# A nanobody interface on a Propionibacterium UspA-family protein

Much of this site on a Propionibacterium nucleotide-binding universal stress protein (UspA family) is charged. Glutamates and arginines surround a β-strand and nearby nonpolar side chains, so a binder must cover hydrophobic surface while supplying partners for any polar groups it buries. All structures here are computer models, and all binding effects are predicted from them, not measured.

Target sequence: MTYKRILVGVDGSEQATRAFHAACELAASQSASVHVVQVIDRDRLVRSPYGGGEEFYEHQVNRARENVAACLAEGRRLGIDVQGETISGSASLLLGRELPKEYEIDLIVLGSTGLSAVERLLLGSRSNYVLRNAPCDVLIVR

Starting nanobody: QVQLVESGGGLVQPGRSLRLSCAASGYSYYVLNMAWYRQAPGKQRELVASIFGGSSTNYADSVKGRFTISRDNGKNTVYLQMNSLKPEDTAVYYCNVRNGKYWGQGTQVTVSS

Backbone model:
């Protein structure tokens, strides 16, 4: 199986970091590109009974920007064709449907865990939704 | 489909003000990176101002202190307040989101006596 455009979801966890490196290893071996995305769910964070509203959301957005930037720097150091972005929305829909269509992704790479406690309580299984709805192959990195 | 609609352009005298707006639609998510670019006749398109998230802004040197980028939190609308307009500001102004991924059709700003 040869992949050309890989999407990896990151969130600052160790599992997401392992997923990112697995995506880079595949990309190196197959001359594929990697699109790194961190999704922050504004609606869940602002309206969460556990969160601090807009201030907490903005903090998470800024941390996500930094985390994506760190992934891009590492991918470039490894010689990988890497791009990335931070997006505010539903991680399940963005990673499982919208971004794969938009970028013609042929492999989605996710960590098996690594969601914040707030995201886990609100999202359920991100990987399960992606596996059922993705238009392409999915790799779950444990 | 993603659509960007700019508005607020027009013909104004030097020293006057205009406010541009851009509404992004066709998204199931909130756009974090929004920007204004401009292109004068015979020149390359240049960054005017950008905003990331709620408050992280950047400006071209030529507009600092005169122009202000802002947005509504939780909406996909970005604004450019343009004060103390000069003839050199005459250009087509373009809304851009997601680091060049999507562009508006542009709105003409003309500053002339």
């Amino acid at each position: 199986m040869t992949y050309k455009r890989i999407l990896v979801g990151v969130d600052g966890s160790e599992q997401a970091t392992r997923a990112f490196h697995a995506a880079c290893e595949l990309a190196a071996s197959q001359s594929a590109s990697v699109h790194v995305v961190q999704v922050i769910d504004r609606d869940r964070l602002v309206r969460s009974p556990y969160g601090g509203g807009e201030e907490f959301y903005e903090h998470q957005v800024n941390r996500a920007r930094e985390n994506v930037a760190a992934c891009l720097a590492e991918g470039r150091r490894l010689g990988i064709d890497v791009q990335g972005e931070t997006i505010s929305g539903s991680a399940s829909l963005l990673l499982g449907r919208e971004l794969p269509k938009e970028y013609e992704i042929d492999l989605i790479v996710l960590g098996s865990t690594g969601l914040s406690a707030v995201e886990r309580l609100l999202l359920g299984s991100r990987s399960n939704y992606v596996l059922r709805n993705a238009p392409c192959d999915v790799l779950i990195v444990r | 489909q993603v659509q960007l609609v700019e508005s607020g352009g027009g013909l104004v005298q030097p020293g006057r003000s205009l406010r541009l707006s851009c509404a992004a639609s066709g998204y199931s998510y909130y756009v974090l990176n929004m920007a204004w670019y401009r292109q004068a006749p015979g020149k390359q398109r240049e960054l005017v101002a950008s905003i990331f998230g709620g408050s992280s802004t950047n400006y071209a040197d030529s507009v600092k202190g005169r122009f202000t980028i802002s947005r509504d939190n939780g909406k996909n609308t970005v604004y450019l307040q343009m004060n103390s307009l000069k003839p050199e500001d005459t250009a087509v102004y373009y809304c851009n989101v997601r680091n060049g991924k999507y562009w508006g059709q542009g709105t003409q700003v003309t500053v002339s006596s």

Numbering is sequential along each chain and follows no antibody scheme. Edits always refer to the binder. Each variant derives from, and is compared with, the best design so far, called the working design.

## CDR1 and CDR3 beside Glu98 and Glu102 of the target

The p.Ser28Lys + p.Tyr102His variant is predicted to bind more strongly than the starting design. In CDR1, the hydrogen bond from Ser28 to target Glu98 gives way to a lysine salt bridge, although target Arg97 is close by. In CDR3, His102 loses the tyrosine's hydrogen bond and packing with target Glu102, which now bonds to binder Tyr29. The new charge pair may help, but neither edit is isolated. Both are carried forward.

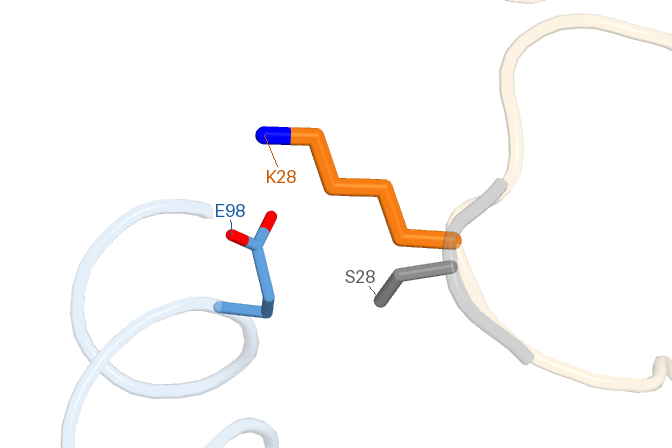
The p.Ser28Lys edit beside target Glu98, with the old side chain gray, the new one orange and target residues blue. Here and below, any dashes link polar atoms that lie close in one sampled model; the text goes by what most predictions agree on, which may be fewer bonds.

## CDR2 along the target helix, and Arg98 in CDR3

The p.Gly53Asn + p.Gly54Lys change is predicted to hurt. In CDR2, Gly53 only grazes the target, whereas Asn53 hydrogen-bonds to its Glu58 and rests against its Val61. Lys54 trades a backbone bond to target Glu58 for salt bridges with target Glu54 and Glu58. Binder Lys101 loses its salt bridge to target Glu102, but the contacts do not clearly explain the decline.

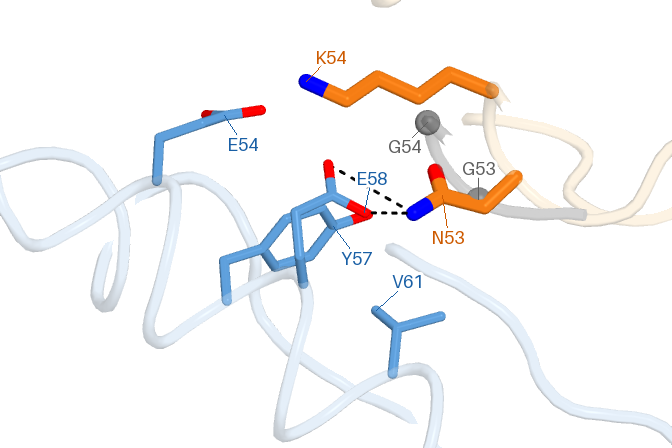
The p.Gly53Asn + p.Gly54Lys edits with target Glu54, Tyr57, Glu58 and Val61.

What p.Ser56Ile + p.Arg98Tyr produces is much weaker predicted binding, with no reliable pose. In the working design, CDR2 Ser56 hydrogen-bonds to target Arg65, while CDR3 Arg98 bridges target Glu85 and Glu102 and bonds to target Tyr103. Isoleucine lacks the hydroxyl and tyrosine the charge, so either loss could matter.

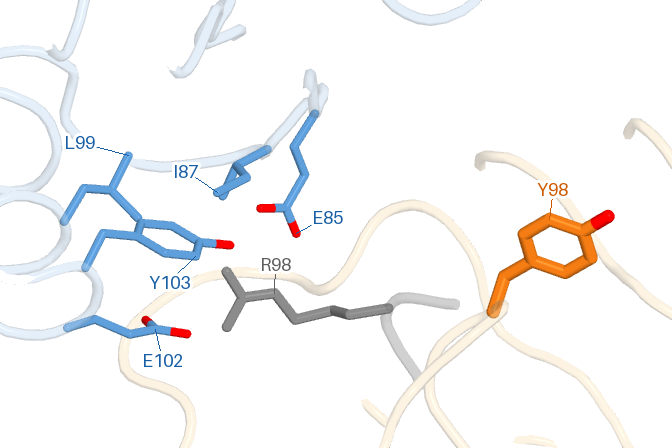
The p.Arg98Tyr edit, overlaid on the earlier pose, with target Glu85, Glu102 and Tyr103.

The p.Phe52Leu + p.Ser56His variant is expected to bind far less strongly than the working design. In CDR2, Leu52 keeps the phenylalanine's contacts with target Val61 and Arg65 but no longer reaches target Thr86. His56 still bonds to that arginine and also lies against it. Binder Ser55 gains a bond to target Glu58, while binder Leu32 leaves target Val61. Looser packing may contribute, though the contact changes look modest for so large a drop.

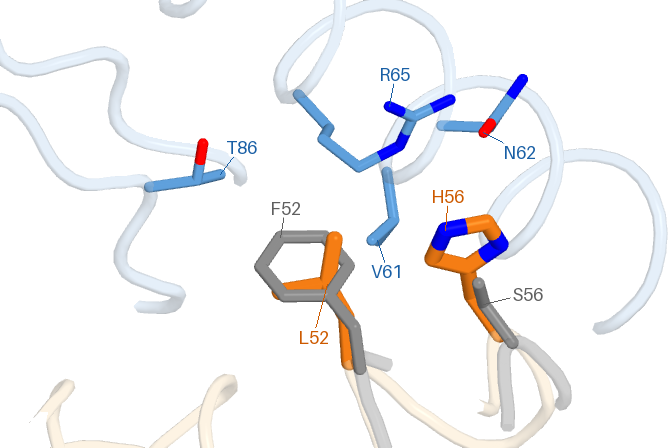
The p.Phe52Leu + p.Ser56His edits with target Val61, Asn62, Arg65 and Thr86.

## CDR1 Tyr30 at the target strand

The p.Tyr30Asp + p.Arg98Asn change hurts badly in the prediction, leaving the pose uncertain. Binder Tyr30 normally lies against target Arg42 and Ser88, hydrogen-bonds to target Asp43, and pairs its backbone with that of the serine. Aspartate would bring a like charge toward target Asp43, while neutral Asn98 cannot form the CDR3 salt bridges.

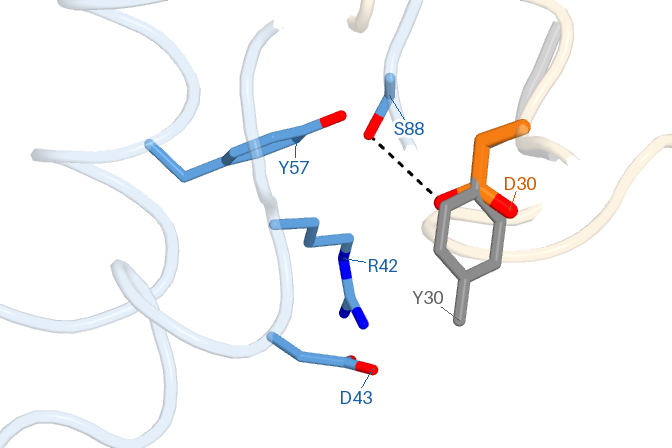
The p.Tyr30Asp edit with target Arg42, Asp43, Tyr57 and Ser88.

What p.Tyr30His + p.Arg98Glu produces is far weaker computed binding and no dependable placement. Histidine shortens the aromatic side chain that reached target Asp43. Binder Glu98 would face target Glu85 and Glu102, plausibly turning attraction into repulsion.

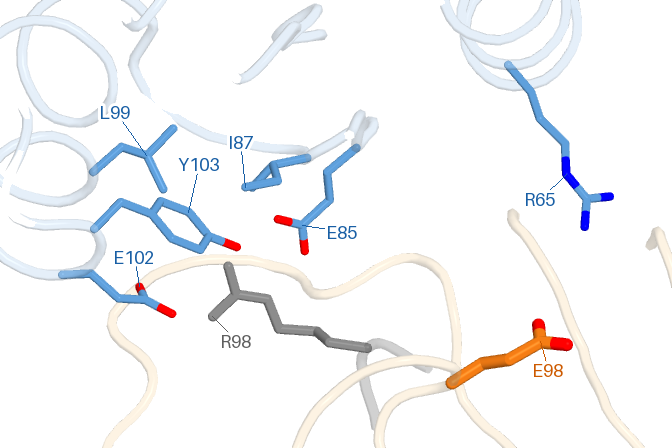
The p.Arg98Glu edit, overlaid on the earlier pose, with target Glu85, Glu102 and Tyr103.

The p.Tyr30Ile + p.Gly53Asn variant is predicted to bind about as strongly as the working design, which stays unchanged. Ile30 gives up target Arg42 and Asp43 but retains packing and backbone pairing with target Ser88. Asn53 leans on target Val61, and binder Gly54 loses its bond to target Glu58. The tyrosine ring thus appears dispensable here, perhaps because β-branched isoleucine suits strand pairing, or because Asn53 compensates.

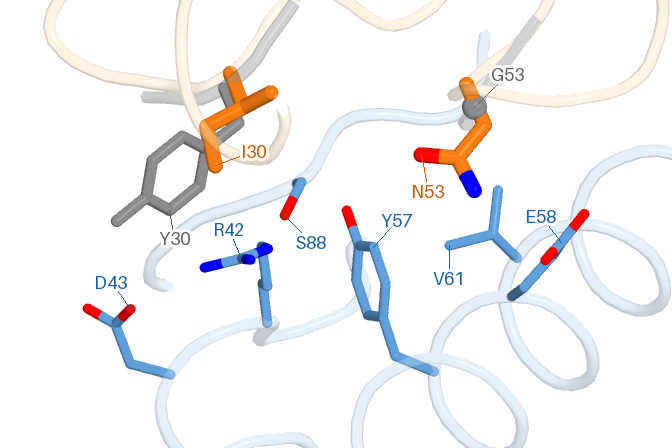
The p.Tyr30Ile + p.Gly53Asn edits with target Arg42, Asp43, Val61 and Ser88.

## The CDR2 turn and its flanking loops

The p.Gly54Arg + p.Ser56Gly change is predicted to hurt greatly, and the binder cannot be placed with confidence. Arginine replaces the glycine whose backbone bonds to target Glu58, and Gly56 has no hydroxyl for target Arg65. As with lysine, a positive charge at binder position 54 does not guarantee a gain, despite the acidic surroundings.

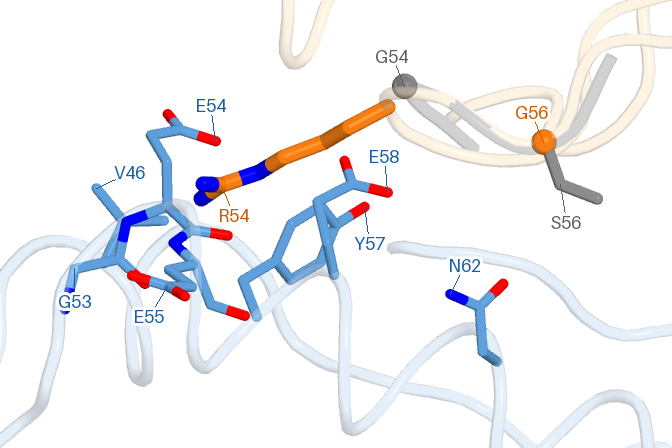
The p.Gly54Arg + p.Ser56Gly edits, overlaid on the earlier pose, with target Glu54, Tyr57, Glu58 and Asn62.

What p.Phe52Asp + p.Lys101Asn produces is much weaker modelled binding, without a settled pose. Aspartate replaces the ring covering target Val61, Arg65 and Thr86, and may be costly to bury even beside an arginine. In CDR3, Asn101 lacks the charge that paired Lys101 with target Glu102.

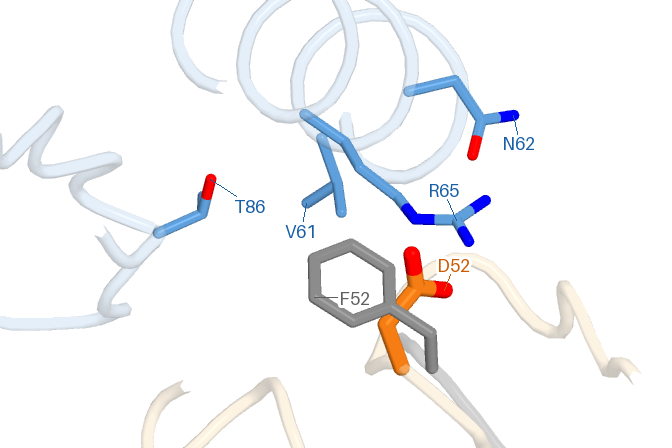
The p.Phe52Asp edit with target Val61, Asn62, Arg65 and Thr86.

The p.Tyr29Trp + p.Arg98Trp variant is expected to bind far less strongly, and its orientation is uncertain. In CDR1, Tyr29 sits against target Ile87 and Leu94 and hydrogen-bonds to target Glu102. Tryptophan may fit this niche poorly, and at binder position 98 it removes the charge facing the glutamates.

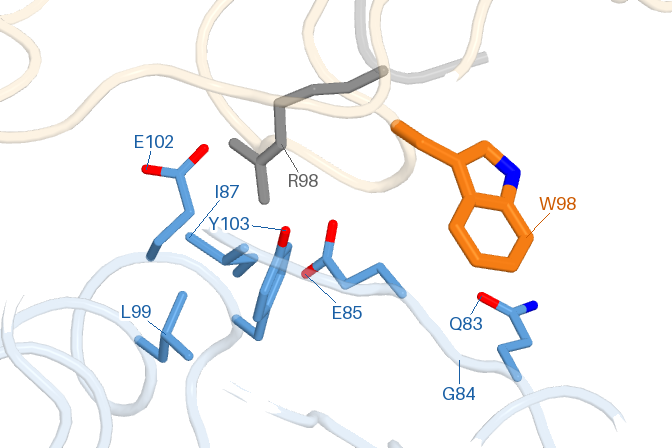
The p.Arg98Trp edit with target Glu85, Ile87, Glu102 and Tyr103.

The p.Gly53Asp + p.Ser56Thr change hurts sharply in the model, which yields no trustworthy pose. Asp53 would place a carboxylate near target Glu58, where neutral asparagine was accommodated. Thr56 retains a hydroxyl that could reach target Arg65 but adds a branch. Repulsion seems the likelier cause, though the edits are not separated.

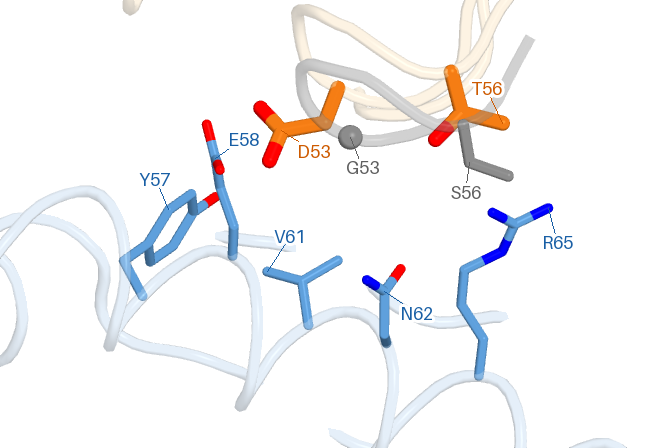
The p.Gly53Asp + p.Ser56Thr edits with target Glu58, Val61, Asn62 and Arg65.

## CDR1 and CDR2 between the strand and the helix

What p.Leu32Asn + p.Ser55Gly produces is tighter predicted binding. In CDR1, Leu32 contacts target Val61, Thr86, Ile87 and Ser88, whereas Asn32 hydrogen-bonds to the threonine and serine. In CDR2, Ser55 only brushes target Glu58, and Gly55 makes no lasting contact.

The surroundings also shift. Binder Gly54 moves its backbone bond from target Glu58 to Asn62, and framework Asn73 bonds to target Glu54 and meets target Tyr57. Binder Phe52 loses target Thr86, and binder Lys101 loses its salt bridge. The amide may satisfy the strand's polar groups while glycine relaxes the turn, but the credit cannot be divided. Both edits join the working design.

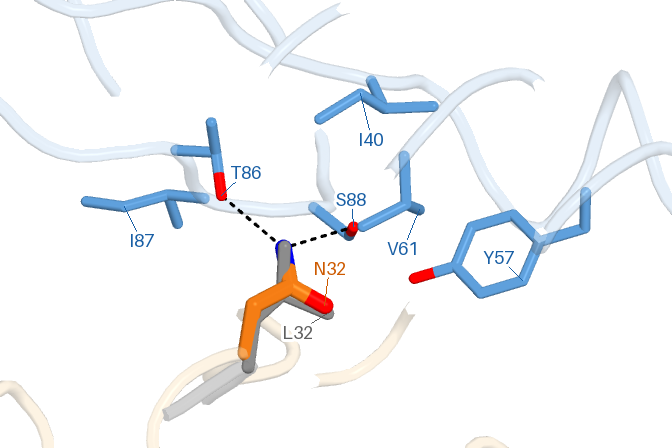
The p.Leu32Asn edit with target Val61, Thr86, Ile87 and Ser88.

The p.Tyr30Phe + p.Gly54Leu variant is predicted to bind far less strongly than this new working design, with no reliable pose. Phe30 lacks the hydroxyl that bonds to target Asp43, but so did the tolerated isoleucine. Suspicion therefore falls more on Leu54, which adds bulk where the binder's backbone approaches target Asn62.

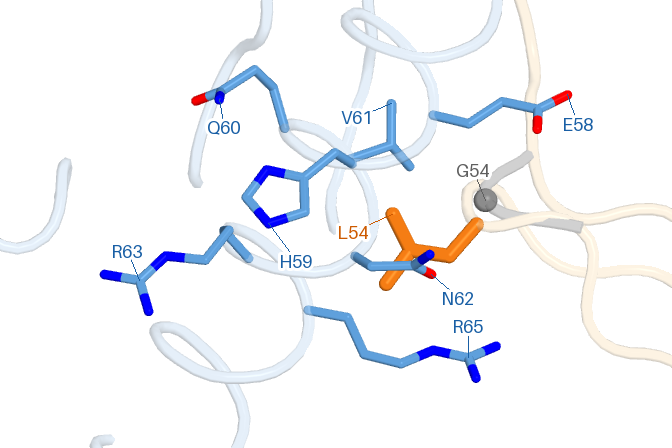
The p.Gly54Leu edit, overlaid on the earlier pose, with target Glu58, Val61, Asn62 and Arg65.

The p.Tyr30Gln + p.Gly54Tyr change is computed to hurt severely, leaving the placement unresolved. Flexible glutamine replaces the ring lying against target Arg42 and Ser88. Tyr54 may crowd the helix around target Asn62 or disfavor a turn shape open to glycine.

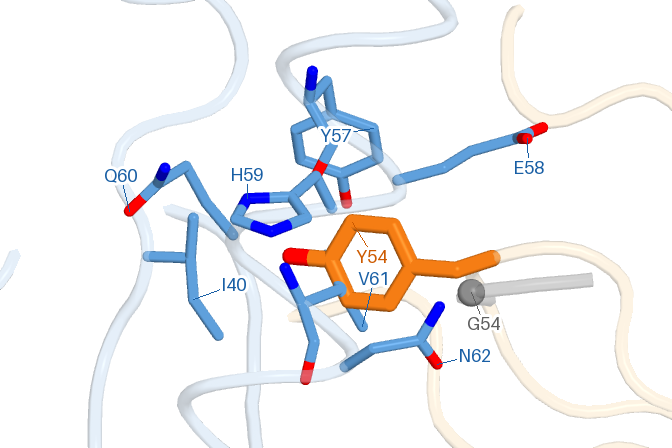
The p.Gly54Tyr edit, overlaid on the earlier pose, with target Tyr57, Glu58, Val61 and Asn62.

What p.Tyr30His + p.Gly53Lys produces is much weaker predicted binding and a doubtful pose. His30 may not reproduce the tyrosine's fit against the target, and Lys53 puts a long, charged chain where glycine only skims target Glu58 and Val61. Either could be responsible.

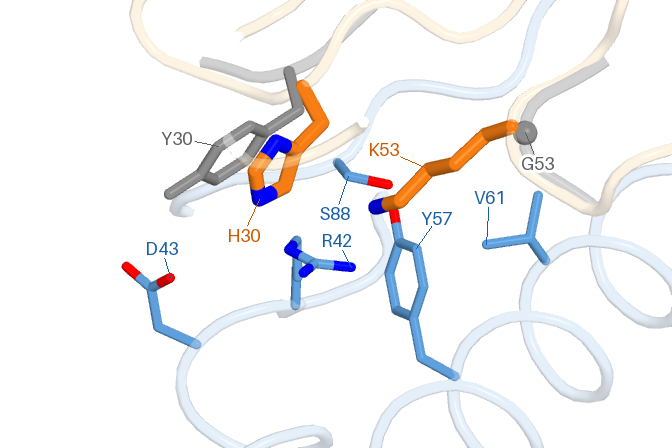
The p.Tyr30His + p.Gly53Lys edits, overlaid on the earlier pose, with target Arg42, Asp43, Tyr57, Val61 and Ser88.

The p.Tyr29Asn + p.Gly54Ser variant is expected to bind far less strongly and has no convincing pose. Asparagine is probably too small and polar to cover target Ile87 and Leu94 as Tyr29 does. Even serine could restrict the backbone that bonds to target Asn62.

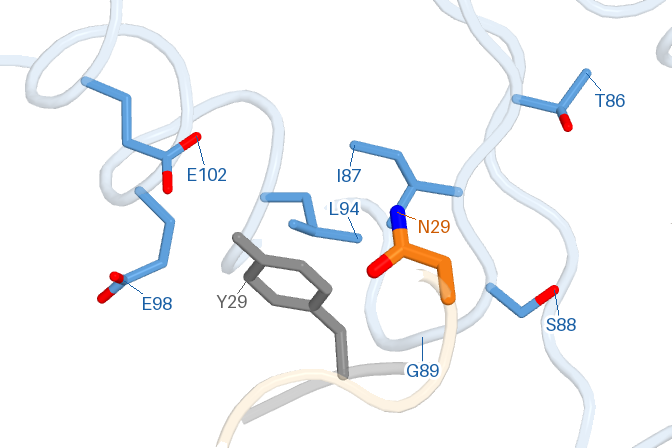
The p.Tyr29Asn edit, overlaid on the earlier pose, with target Ile87, Leu94 and Glu102.

The p.Lys28Ser + p.Tyr30Met change is predicted to hurt greatly, again without a secure placement. Ser28 restores the starting residue, removing a lysine that by now lies near target Arg97 without a steady salt bridge. Met30 offers neither tyrosine's ring and hydroxyl nor isoleucine's branching, which might weaken the fit at target Ser88.

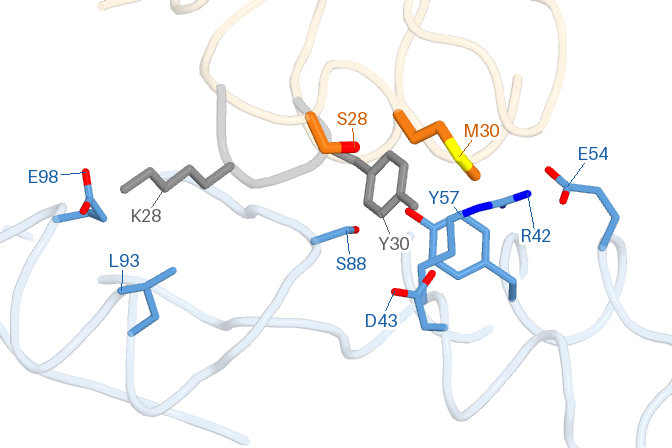
The p.Lys28Ser + p.Tyr30Met edits, overlaid on the earlier pose, with target Arg42, Asp43, Ser88 and Glu98.

## The whole interface

The best design carries p.Ser28Lys + p.Leu32Asn + p.Ser55Gly + p.Tyr102His. It is predicted to bind far more strongly than the starting nanobody, and its interface is modelled with confidence.

Final nanobody: QVQLVESGGGLVQPGRSLRLSCAASGYKYYVNNMAWYRQAPGKQRELVASIFGGGSTNYADSVKGRFTISRDNGKNTVYLQMNSLKPEDTAVYYCNVRNGKHWGQGTQVTVSS

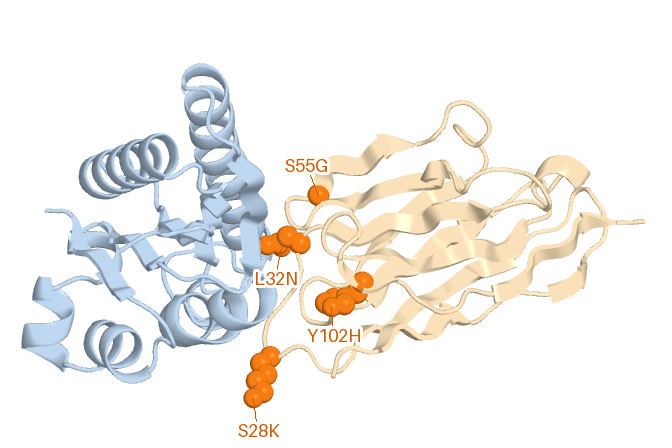
The final complex, with the target pale blue, the binder pale orange and side chains that differ from the start as orange spheres.

Because all edits came in pairs, preferences at single positions remain inferences. In CDR1, the predictions favor tyrosine at position 29 over target Ile87 and Leu94, and a residue at 30 that preserves backbone pairing with target Ser88: tyrosine or, in one context, isoleucine. They also favor a small amide at 32 for target Thr86 and Ser88, in combination with binder Gly55.

Against the target helix, they favor an aromatic residue at 52 over target Val61 and Arg65, glycine at 54, and serine at 56 for that arginine, with framework Asn73 adding contacts nearby. In CDR3, they favor Arg98 between target Glu85 and Glu102.

The predictions argue against removing that positive charge, adding a side chain at 54 or a charge at 53, and placing carboxylates near the target's acidic residues. Extra salt bridges alone do not ensure tighter predicted binding at this site.